User: The target is an aryl carrier domain from Corynebacterium: MTYQQSIILHFLSDLFDDEVQPGDNFIDLGGNSITALALEEQLAQKGIQVSINEILSEPIGEWGKRDA
The starting nanobody, numbered sequentially along its chain, is: QVQLVESGGGLVQPGGSLRLSCAASGISLDSASYGWYRQAPGKQRELVARSNYRGRLRYADSVKGRFTISRDNDKSTVYLQMNSLKPEDTAVYYCNIKTYDGGILYRLISWGQGTQVTVSS

Here is the predicted structure of the unmutated complex.
Amino acid sequence: MTYQQSIILHFLSDLFDDEVQPGDNFIDLGGNSITALALEEQLAQKGIQVSINEILSEPIGEWGKRDA
Amino acid sequence: QVQLVESGGGLVQPGGSLRLSCAASGISLDSASYGWYRQAPGKQRELVARSNYRGRLRYADSVKGRFTISRDNDKSTVYLQMNSLKPEDTAVYYCNIKTYDGGILYRLISWGQGTQVTVSS
Repeated sequence: MTYQQSIILHFLSDLFDDEVQPGDNFIDLGGNSITALALEEQLAQKGIQVSINEILSEPIGEWGKRDA
Repeated sequence: QVQLVESGGGLVQPGGSLRLSCAASGISLDSASYGWYRQAPGKQRELVARSNYRGRLRYADSVKGRFTISRDNDKSTVYLQMNSLKPEDTAVYYCNIKTYDGGILYRLISWGQGTQVTVSS
């Protein structure tokens, strides 16, 4: 698990007040397109580049992998 | 301003039971996350039991099968039923409630002042 992935999982676990797993999807946890836009900005403020398409459609553990 | 009032702590013998209450006047517990934490002297605060805003329950391994978290929406009150109490359960117990005013990215977090639970022979 990368440092970036651990930051994302910890942030989301606090946000949803749940133990968020890499296999979870943002929408299934209770997210939506409006909160995905806000999440994209909040992650960018932490220096984490994850597109809104990844947030809406990819399992959380897959976010940001294309830039390795 | 919302105030959390914990009660129900006290001195109890091993094997006994206590029911903790957390009065959250002015808060709807629907779509809230609520739970109980405890802190023994010289130790970090630890999760005891929690219900997230979707109703998923979590318990510390040390209390599974002995403690039950619940709520009464009409009274805006959160409970912790503690059975089969052990000396290791001795701690100050704190109520915590997160309300999601404006969505999951905006939360108001409230803590109580704590209630002492002491389990000794």

Advisor: All structures and binding outcomes here are computational predictions, and none has been measured.

User: The first step makes S33W in the binder's CDR1, with N52A and R54L in CDR2. The starting design has no reliable pose, so its contacts are unknown. Is the variant predicted to hold the target more firmly?

Advisor: No, less firmly in the prediction. It has no reliable pose either, so contacts cannot explain the loss. The starting design remains the parent, the best design so far.

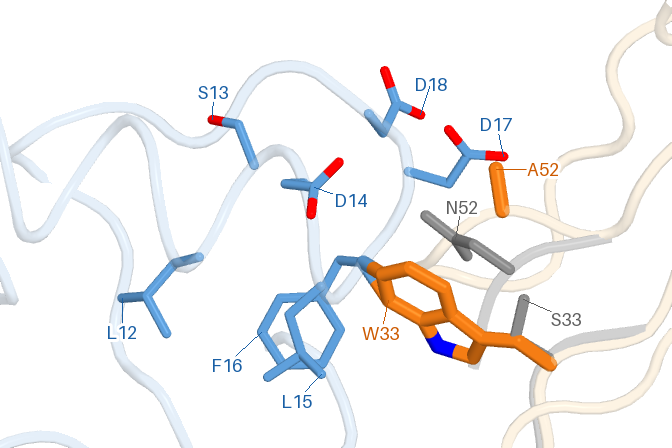
S33W and N52A near target L12 to D18, with the old binder laid onto the new pose, old side chains gray, new ones orange and target residues blue. Each close-up shows one of several predicted models, with close polar atoms joined by dashes; only those that persist from model to model count as bonds in the text.

User: Next come N52R, R54Y and R58H in CDR2, with Y100R in CDR3, again with no known contacts. Would predicted binding be weaker than the parent's, or stronger?

Advisor: Weaker, most likely. The binder's placement is still uncertain, and none of the four substitutions can be singled out. All are dropped.

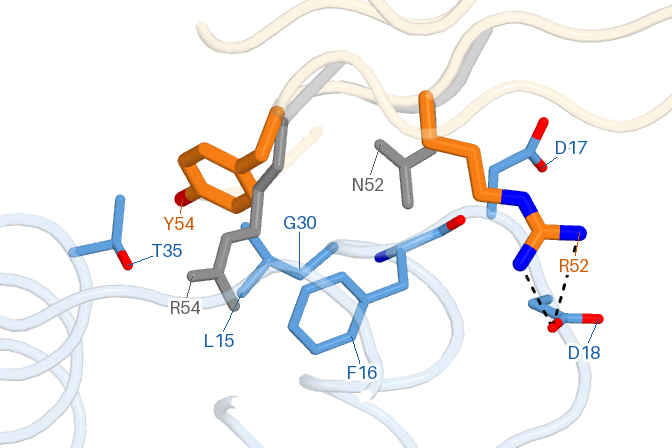
R54Y and N52R near target L15 to D18, with the old binder laid onto the new pose.

User: Predict the consequence of N52G alone for target engagement.

Advisor: Probably weaker engagement, so N52 stays. There is no dependable pose to interpret, though glycine removes a hydrogen-bonding side chain and adds backbone freedom, either of which might unsettle CDR2.

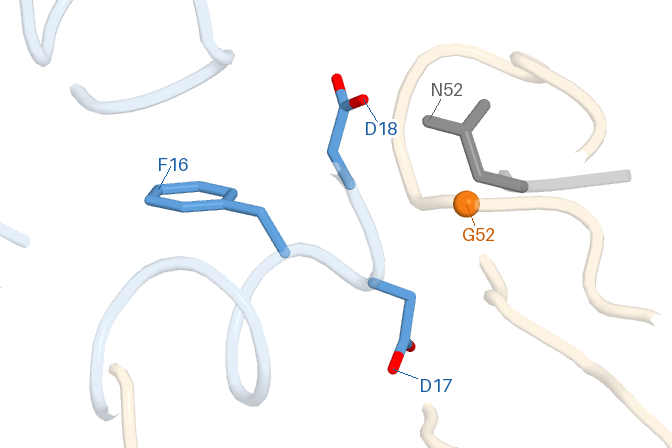
N52G beside target F16, D17 and D18.

User: Were the binder to carry K98Q, Y100I and Y106E, all at CDR3 positions with no established contacts, how would it fare?

Advisor: Likely better than the parent, and all three carry forward. A credible pose now appears, with binder I100 nestled against target L15 and F16. Binder Q98 only grazes target D17, as E106 does target L15. A compact hydrophobic side chain plausibly suits that leucine and phenylalanine patch, but this step does not separate the three substitutions.

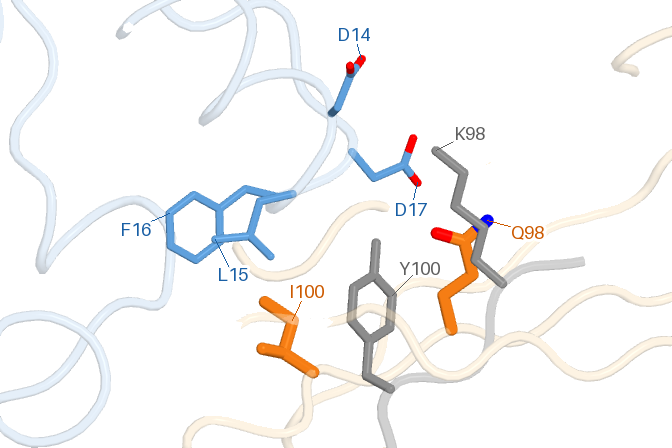
Y100I and K98Q beside target D14, L15, F16 and D17.

User: Binder R50 and R56 form salt bridges with target D17 and D18, respectively, and I104 makes a backbone hydrogen bond to target Q42. With R50W, R56Q and I104V, is the modelled hold firmer?

Advisor: No, it is predicted to be far less firm, and the pose becomes uncertain. Removing two positive charges that face acidic residues is a reasonable suspect, although the bulky tryptophan or the valine could contribute. The parent stands.

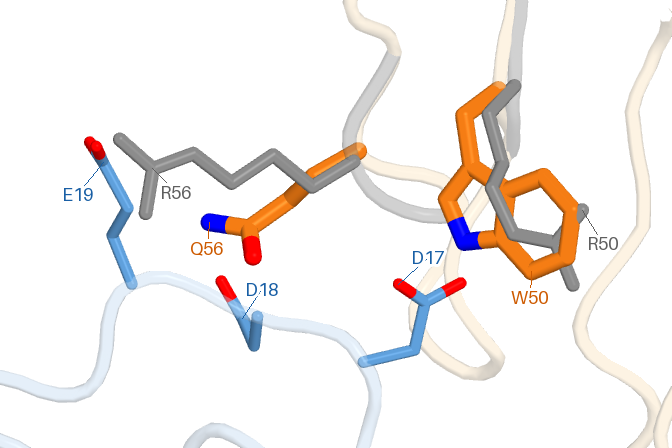
R50W and R56Q near target D17, D18 and E19, with the variant laid onto the parent's pose.

User: Binder I100 rests against target L15 and F16. Would I100K be expected to bind more weakly or more strongly?

Advisor: Far more weakly, most likely, with no trustworthy pose remaining. Lysine would bring a charge to a nonpolar patch, where it probably gives up water without finding a compensating partner. I100 stays.

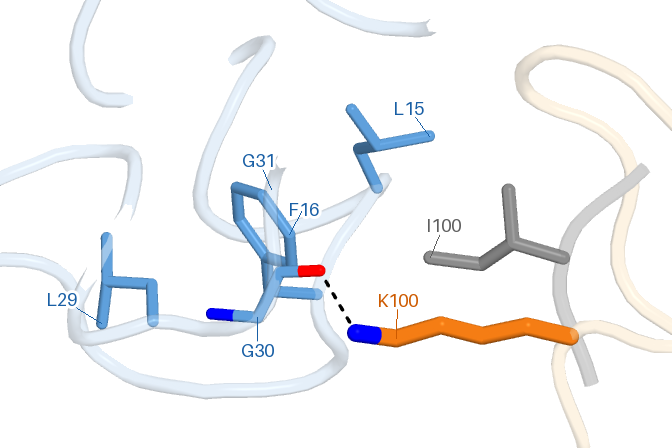
I100K among target L15, F16, L29 and G30.

User: In CDR2, Y53 lies against target F16. Predict what Y53F does to engagement.

Advisor: Engagement is predicted to strengthen, making this the new parent. F53 still meets target F16, while binder R107 gains a hydrogen bond to the backbone of target L15 and contact with D17. The binder loses its R50 and R56 salt bridges and the hydrogen bond from N52 to target D18. Shedding the hydroxyl may suit the nonpolar surroundings, but with so many contacts shifting, the cause is unclear.

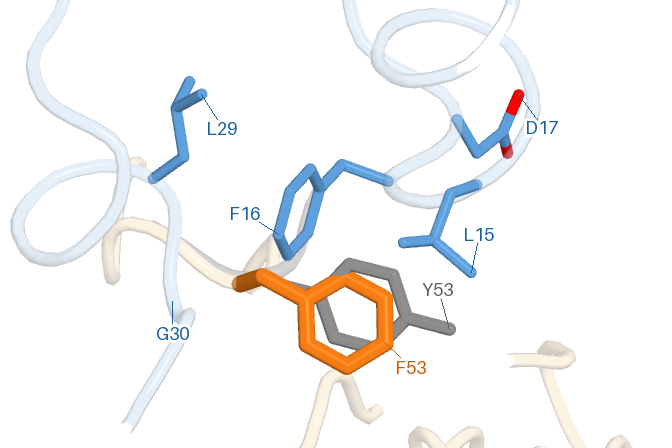
Y53F beside target L15, F16 and L29.

User: Binder R54 forms salt bridges with target D18 and D24 and leans on L29. How would R54K fare?

Advisor: Likely worse than the parent, so arginine stays. Lysine keeps all three partners, and binder N52 even regains its hydrogen bond to target D18, so the contacts do not explain the loss. Arginine's broad guanidinium group may simply span two carboxylates better.

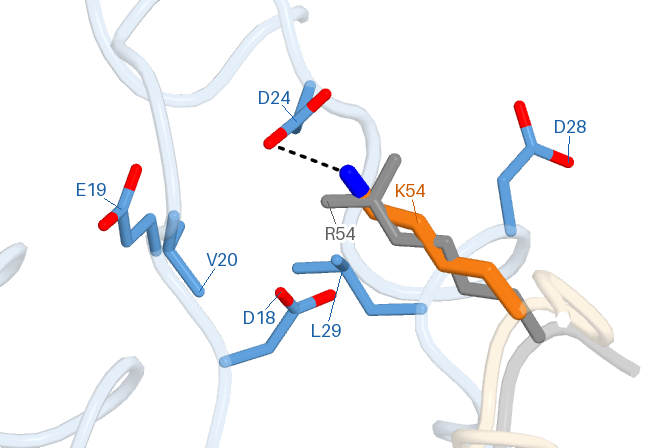
R54K near target D18, D24 and L29.

User: D30 in CDR1 has no consistent contact with the target. Assess whether D30S damages predicted binding.

Advisor: It doesn't; computed binding is about the same. Serine finds no partner either, which probably explains why losing the charge matters little. The substitution is not kept.

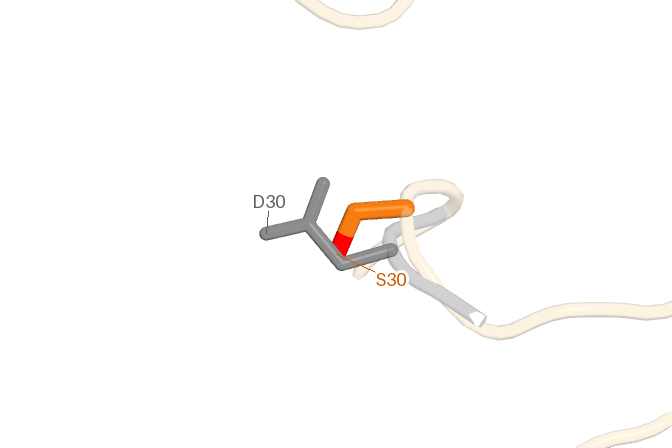
D30S, with no target residue close enough to draw.

User: Binder S31 brushes target G30, A32 has no steady contact, and G102 skims target I34, T35 and A38. Would S31T, A32S and G102P give a firmer modelled hold?

Advisor: No, it is predicted to be about as firm as before. Binder P102 settles against target I34, while T31 and S32 make no lasting contact. The changes may each matter little or may offset one another. The parent is unchanged.

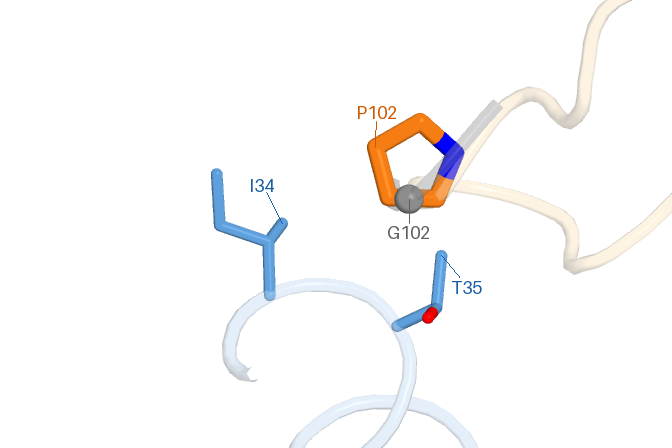
G102P beside target I34 and T35.

User: Binder R107 hydrogen-bonds to the backbone of target D14 and L15 and lies against L15 and D17. Would R107F be expected to bind more weakly or more strongly?

Advisor: Much more weakly, most likely, and the binder can no longer be placed reliably. Phenylalanine offers bulk but cannot donate hydrogen bonds to backbone carbonyls, suggesting that those bonds help anchor CDR3. R107 is retained.

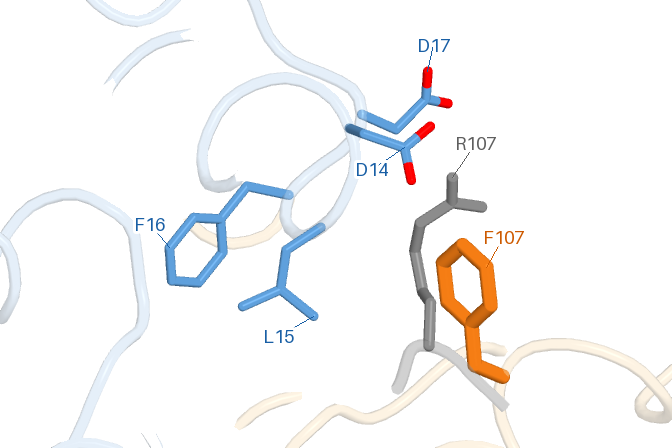
R107F near target D14 to D17, with the variant laid onto the parent's pose.

User: Binder I100 still sits on target L15 and F16. Predict the consequence of I100L.

Advisor: Probably weaker engagement, so isoleucine stays. Leucine touches the same two residues, leaving no lost contact to blame. Since lysine is predicted to cost much more, the position seems to need hydrophobicity first, with a further preference for isoleucine's beta-branched shape.

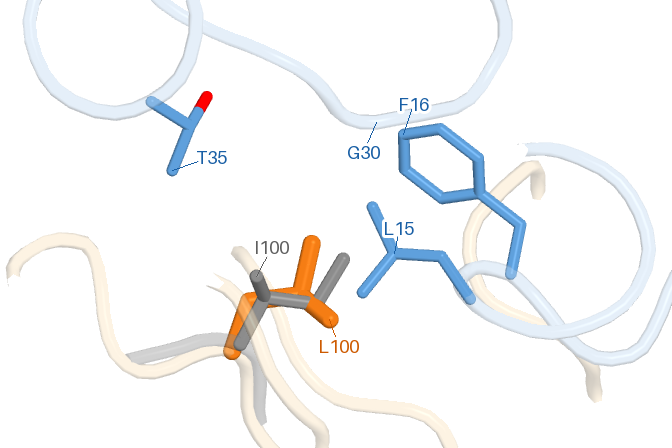
I100L near target L15, F16, G30 and T35.

User: Binder G102 lightly touches target I34, T35 and A38, I104 has its backbone hydrogen bond to target Q42, and L108 has no steady partner. How would G102P, I104R and L108I fare together?

Advisor: Likely better than the parent, and all three carry forward. Binder P102 packs against target I34, R104 keeps the backbone bond, and I108 makes no regular contact. Proline might stiffen the loop, and arginine might complement this acidic target. However, G102P brings no net gain alongside S31T and A32S, so it cannot be given the credit alone.

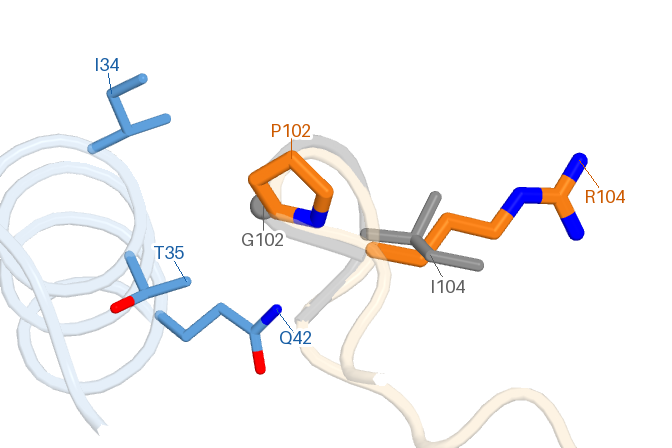
G102P and I104R beside target I34, T35 and Q42.

User: Binder S31 grazes target G30 and N32, R104 bonds to target Q42, and L105 nestles among target F11, L15, T35, A38, L39 and Q42. Assess whether S31N, R104Q and L105F damage predicted binding.

Advisor: They do; computed binding suffers badly, and the parent stands. Binder N31 gains hydrogen bonds to target N32 and the G30 backbone, Q104 loses steady contact, and F105 keeps all of leucine's neighbors. The ring may fit that site poorly, or the lost bond and charge at binder position 104 may matter. Extra hydrogen bonds do not guarantee a better design.

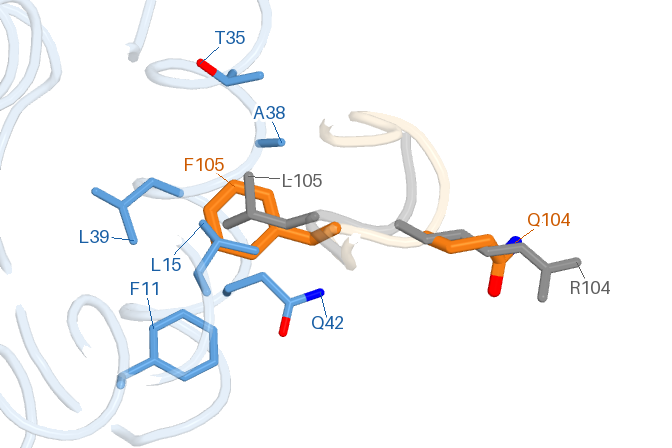
L105F and R104Q among target F11, L15, T35, A38, L39 and Q42.

User: Binder A32, S33, G103 and I109 all lack steady target contacts. Would A32S, S33A, G103V and I109D make the modelled hold firmer?

Advisor: Yes, it is predicted to be firmer, and this becomes the parent. Of the four, only V103 reaches the target, just brushing Q42. Elsewhere, binder R50 recovers its salt bridge with target D17, and N52 hydrogen-bonds to target D18 and the D17 backbone. The benefit may be indirect, through loop positioning, and cannot be assigned to any one substitution.

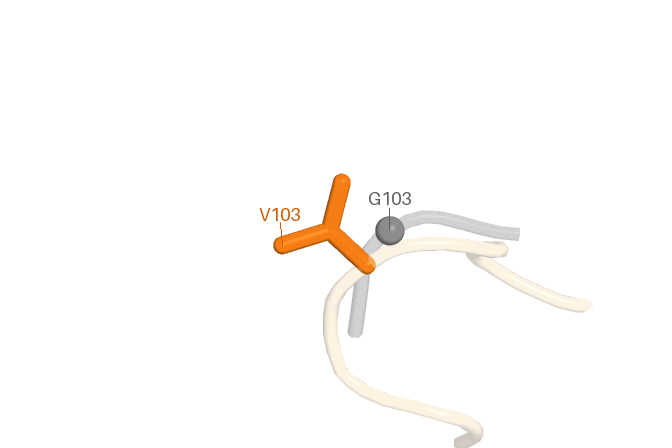
G103V, with no target residue close enough to draw.

User: Binder N52 now has those bonds to target D17 and D18, R104 has its backbone bond to target Q42, and L105 contacts target F11, T35, A38, L39 and Q42. Would N52S, R104G and L105D make predicted binding weaker or stronger?

Advisor: Far weaker, most likely, with no dependable pose, so none is kept. Aspartate would put a charge into a largely hydrophobic site, which is a plausible cause. The shorter serine and flexible glycine could add to the damage.

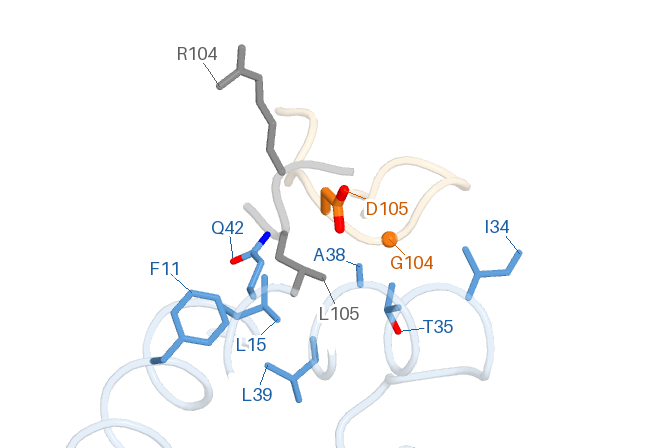
L105D and R104G near target F11, A38, L39 and Q42, with the variant laid onto the parent's pose.

User: Binder F53 rests on target F16, R54 pairs with target D18 and D24 while touching L29, and R107 bonds to the backbone of target D14 and L15 while lying against L15. How would F53T, R54W and R107S fare?

Advisor: Likely far worse than the parent, which stays. No convincing pose emerges. Giving up an aromatic contact and two arginines probably strips anchors from both CDR2 and CDR3. That agrees with the losses from R54K and R107F, although each substitution's share here is unknown.

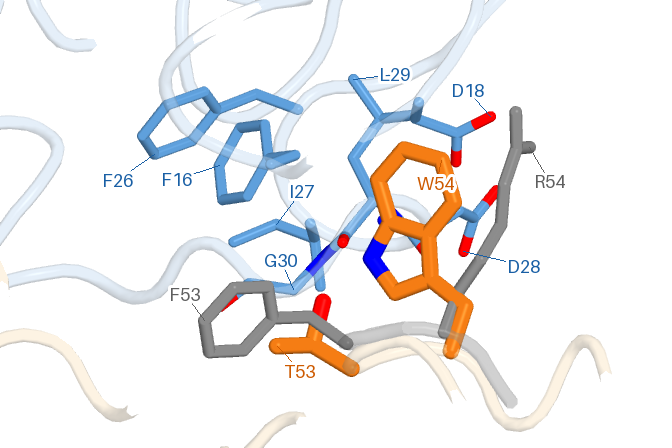
R54W and F53T near target F16, D18 and L29, with the variant laid onto the parent's pose.

User: Which design is best overall, and what does this target want from a binder?

Advisor: The best is the parent formed by adding A32S, S33A, G103V and I109D: QVQLVESGGGLVQPGGSLRLSCAASGISLDSSAYGWYRQAPGKQRELVARSNFRGRLRYADSVKGRFTISRDNDKSTVYLQMNSLKPEDTAVYYCNIQTIDPVRLERIDSWGQGTQVTVSS

It also carries Y53F, K98Q, Y100I, G102P, I104R, Y106E and L108I. It is predicted to bind far better than the starting design, with moderate confidence in the modelled interface.

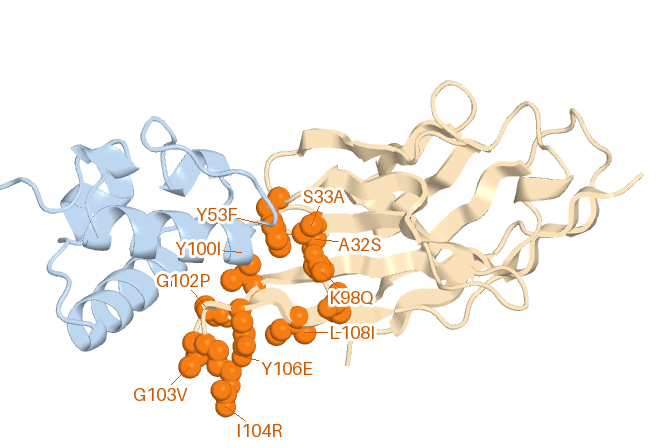
The final complex, with the target pale blue, the binder pale orange and side chains that differ from the start as orange spheres.

The predictions favor a positively charged CDR2 facing the target's acidic loop. Binder R50 pairs with target D17, R56 with D18, and R54 with D18 and D24, while binder N52 hydrogen-bonds to target D17 and D18. The case for arginine is clearest at 54, where even lysine falls short; the R50 and R56 bridges can lapse in an improved design.

They also favor well-fitted nonpolar side chains: binder F53 on target F16, I100 on target L15 and F16, and L105 among target F11, T35, A38, L39 and Q42. Binder R107 supplies hydrogen bonds to the backbone of target D14 and L15. Binder P102 against target I34 and the backbone bond from R104 to target Q42 complete the interface, though their separate value is uncertain.

The predictions argue against charge or even leucine at binder position 100, glycine at 52, and replacing the arginines at 54 or 107. Aspartate and phenylalanine at 105 also look unfavorable, although both appear only alongside other substitutions.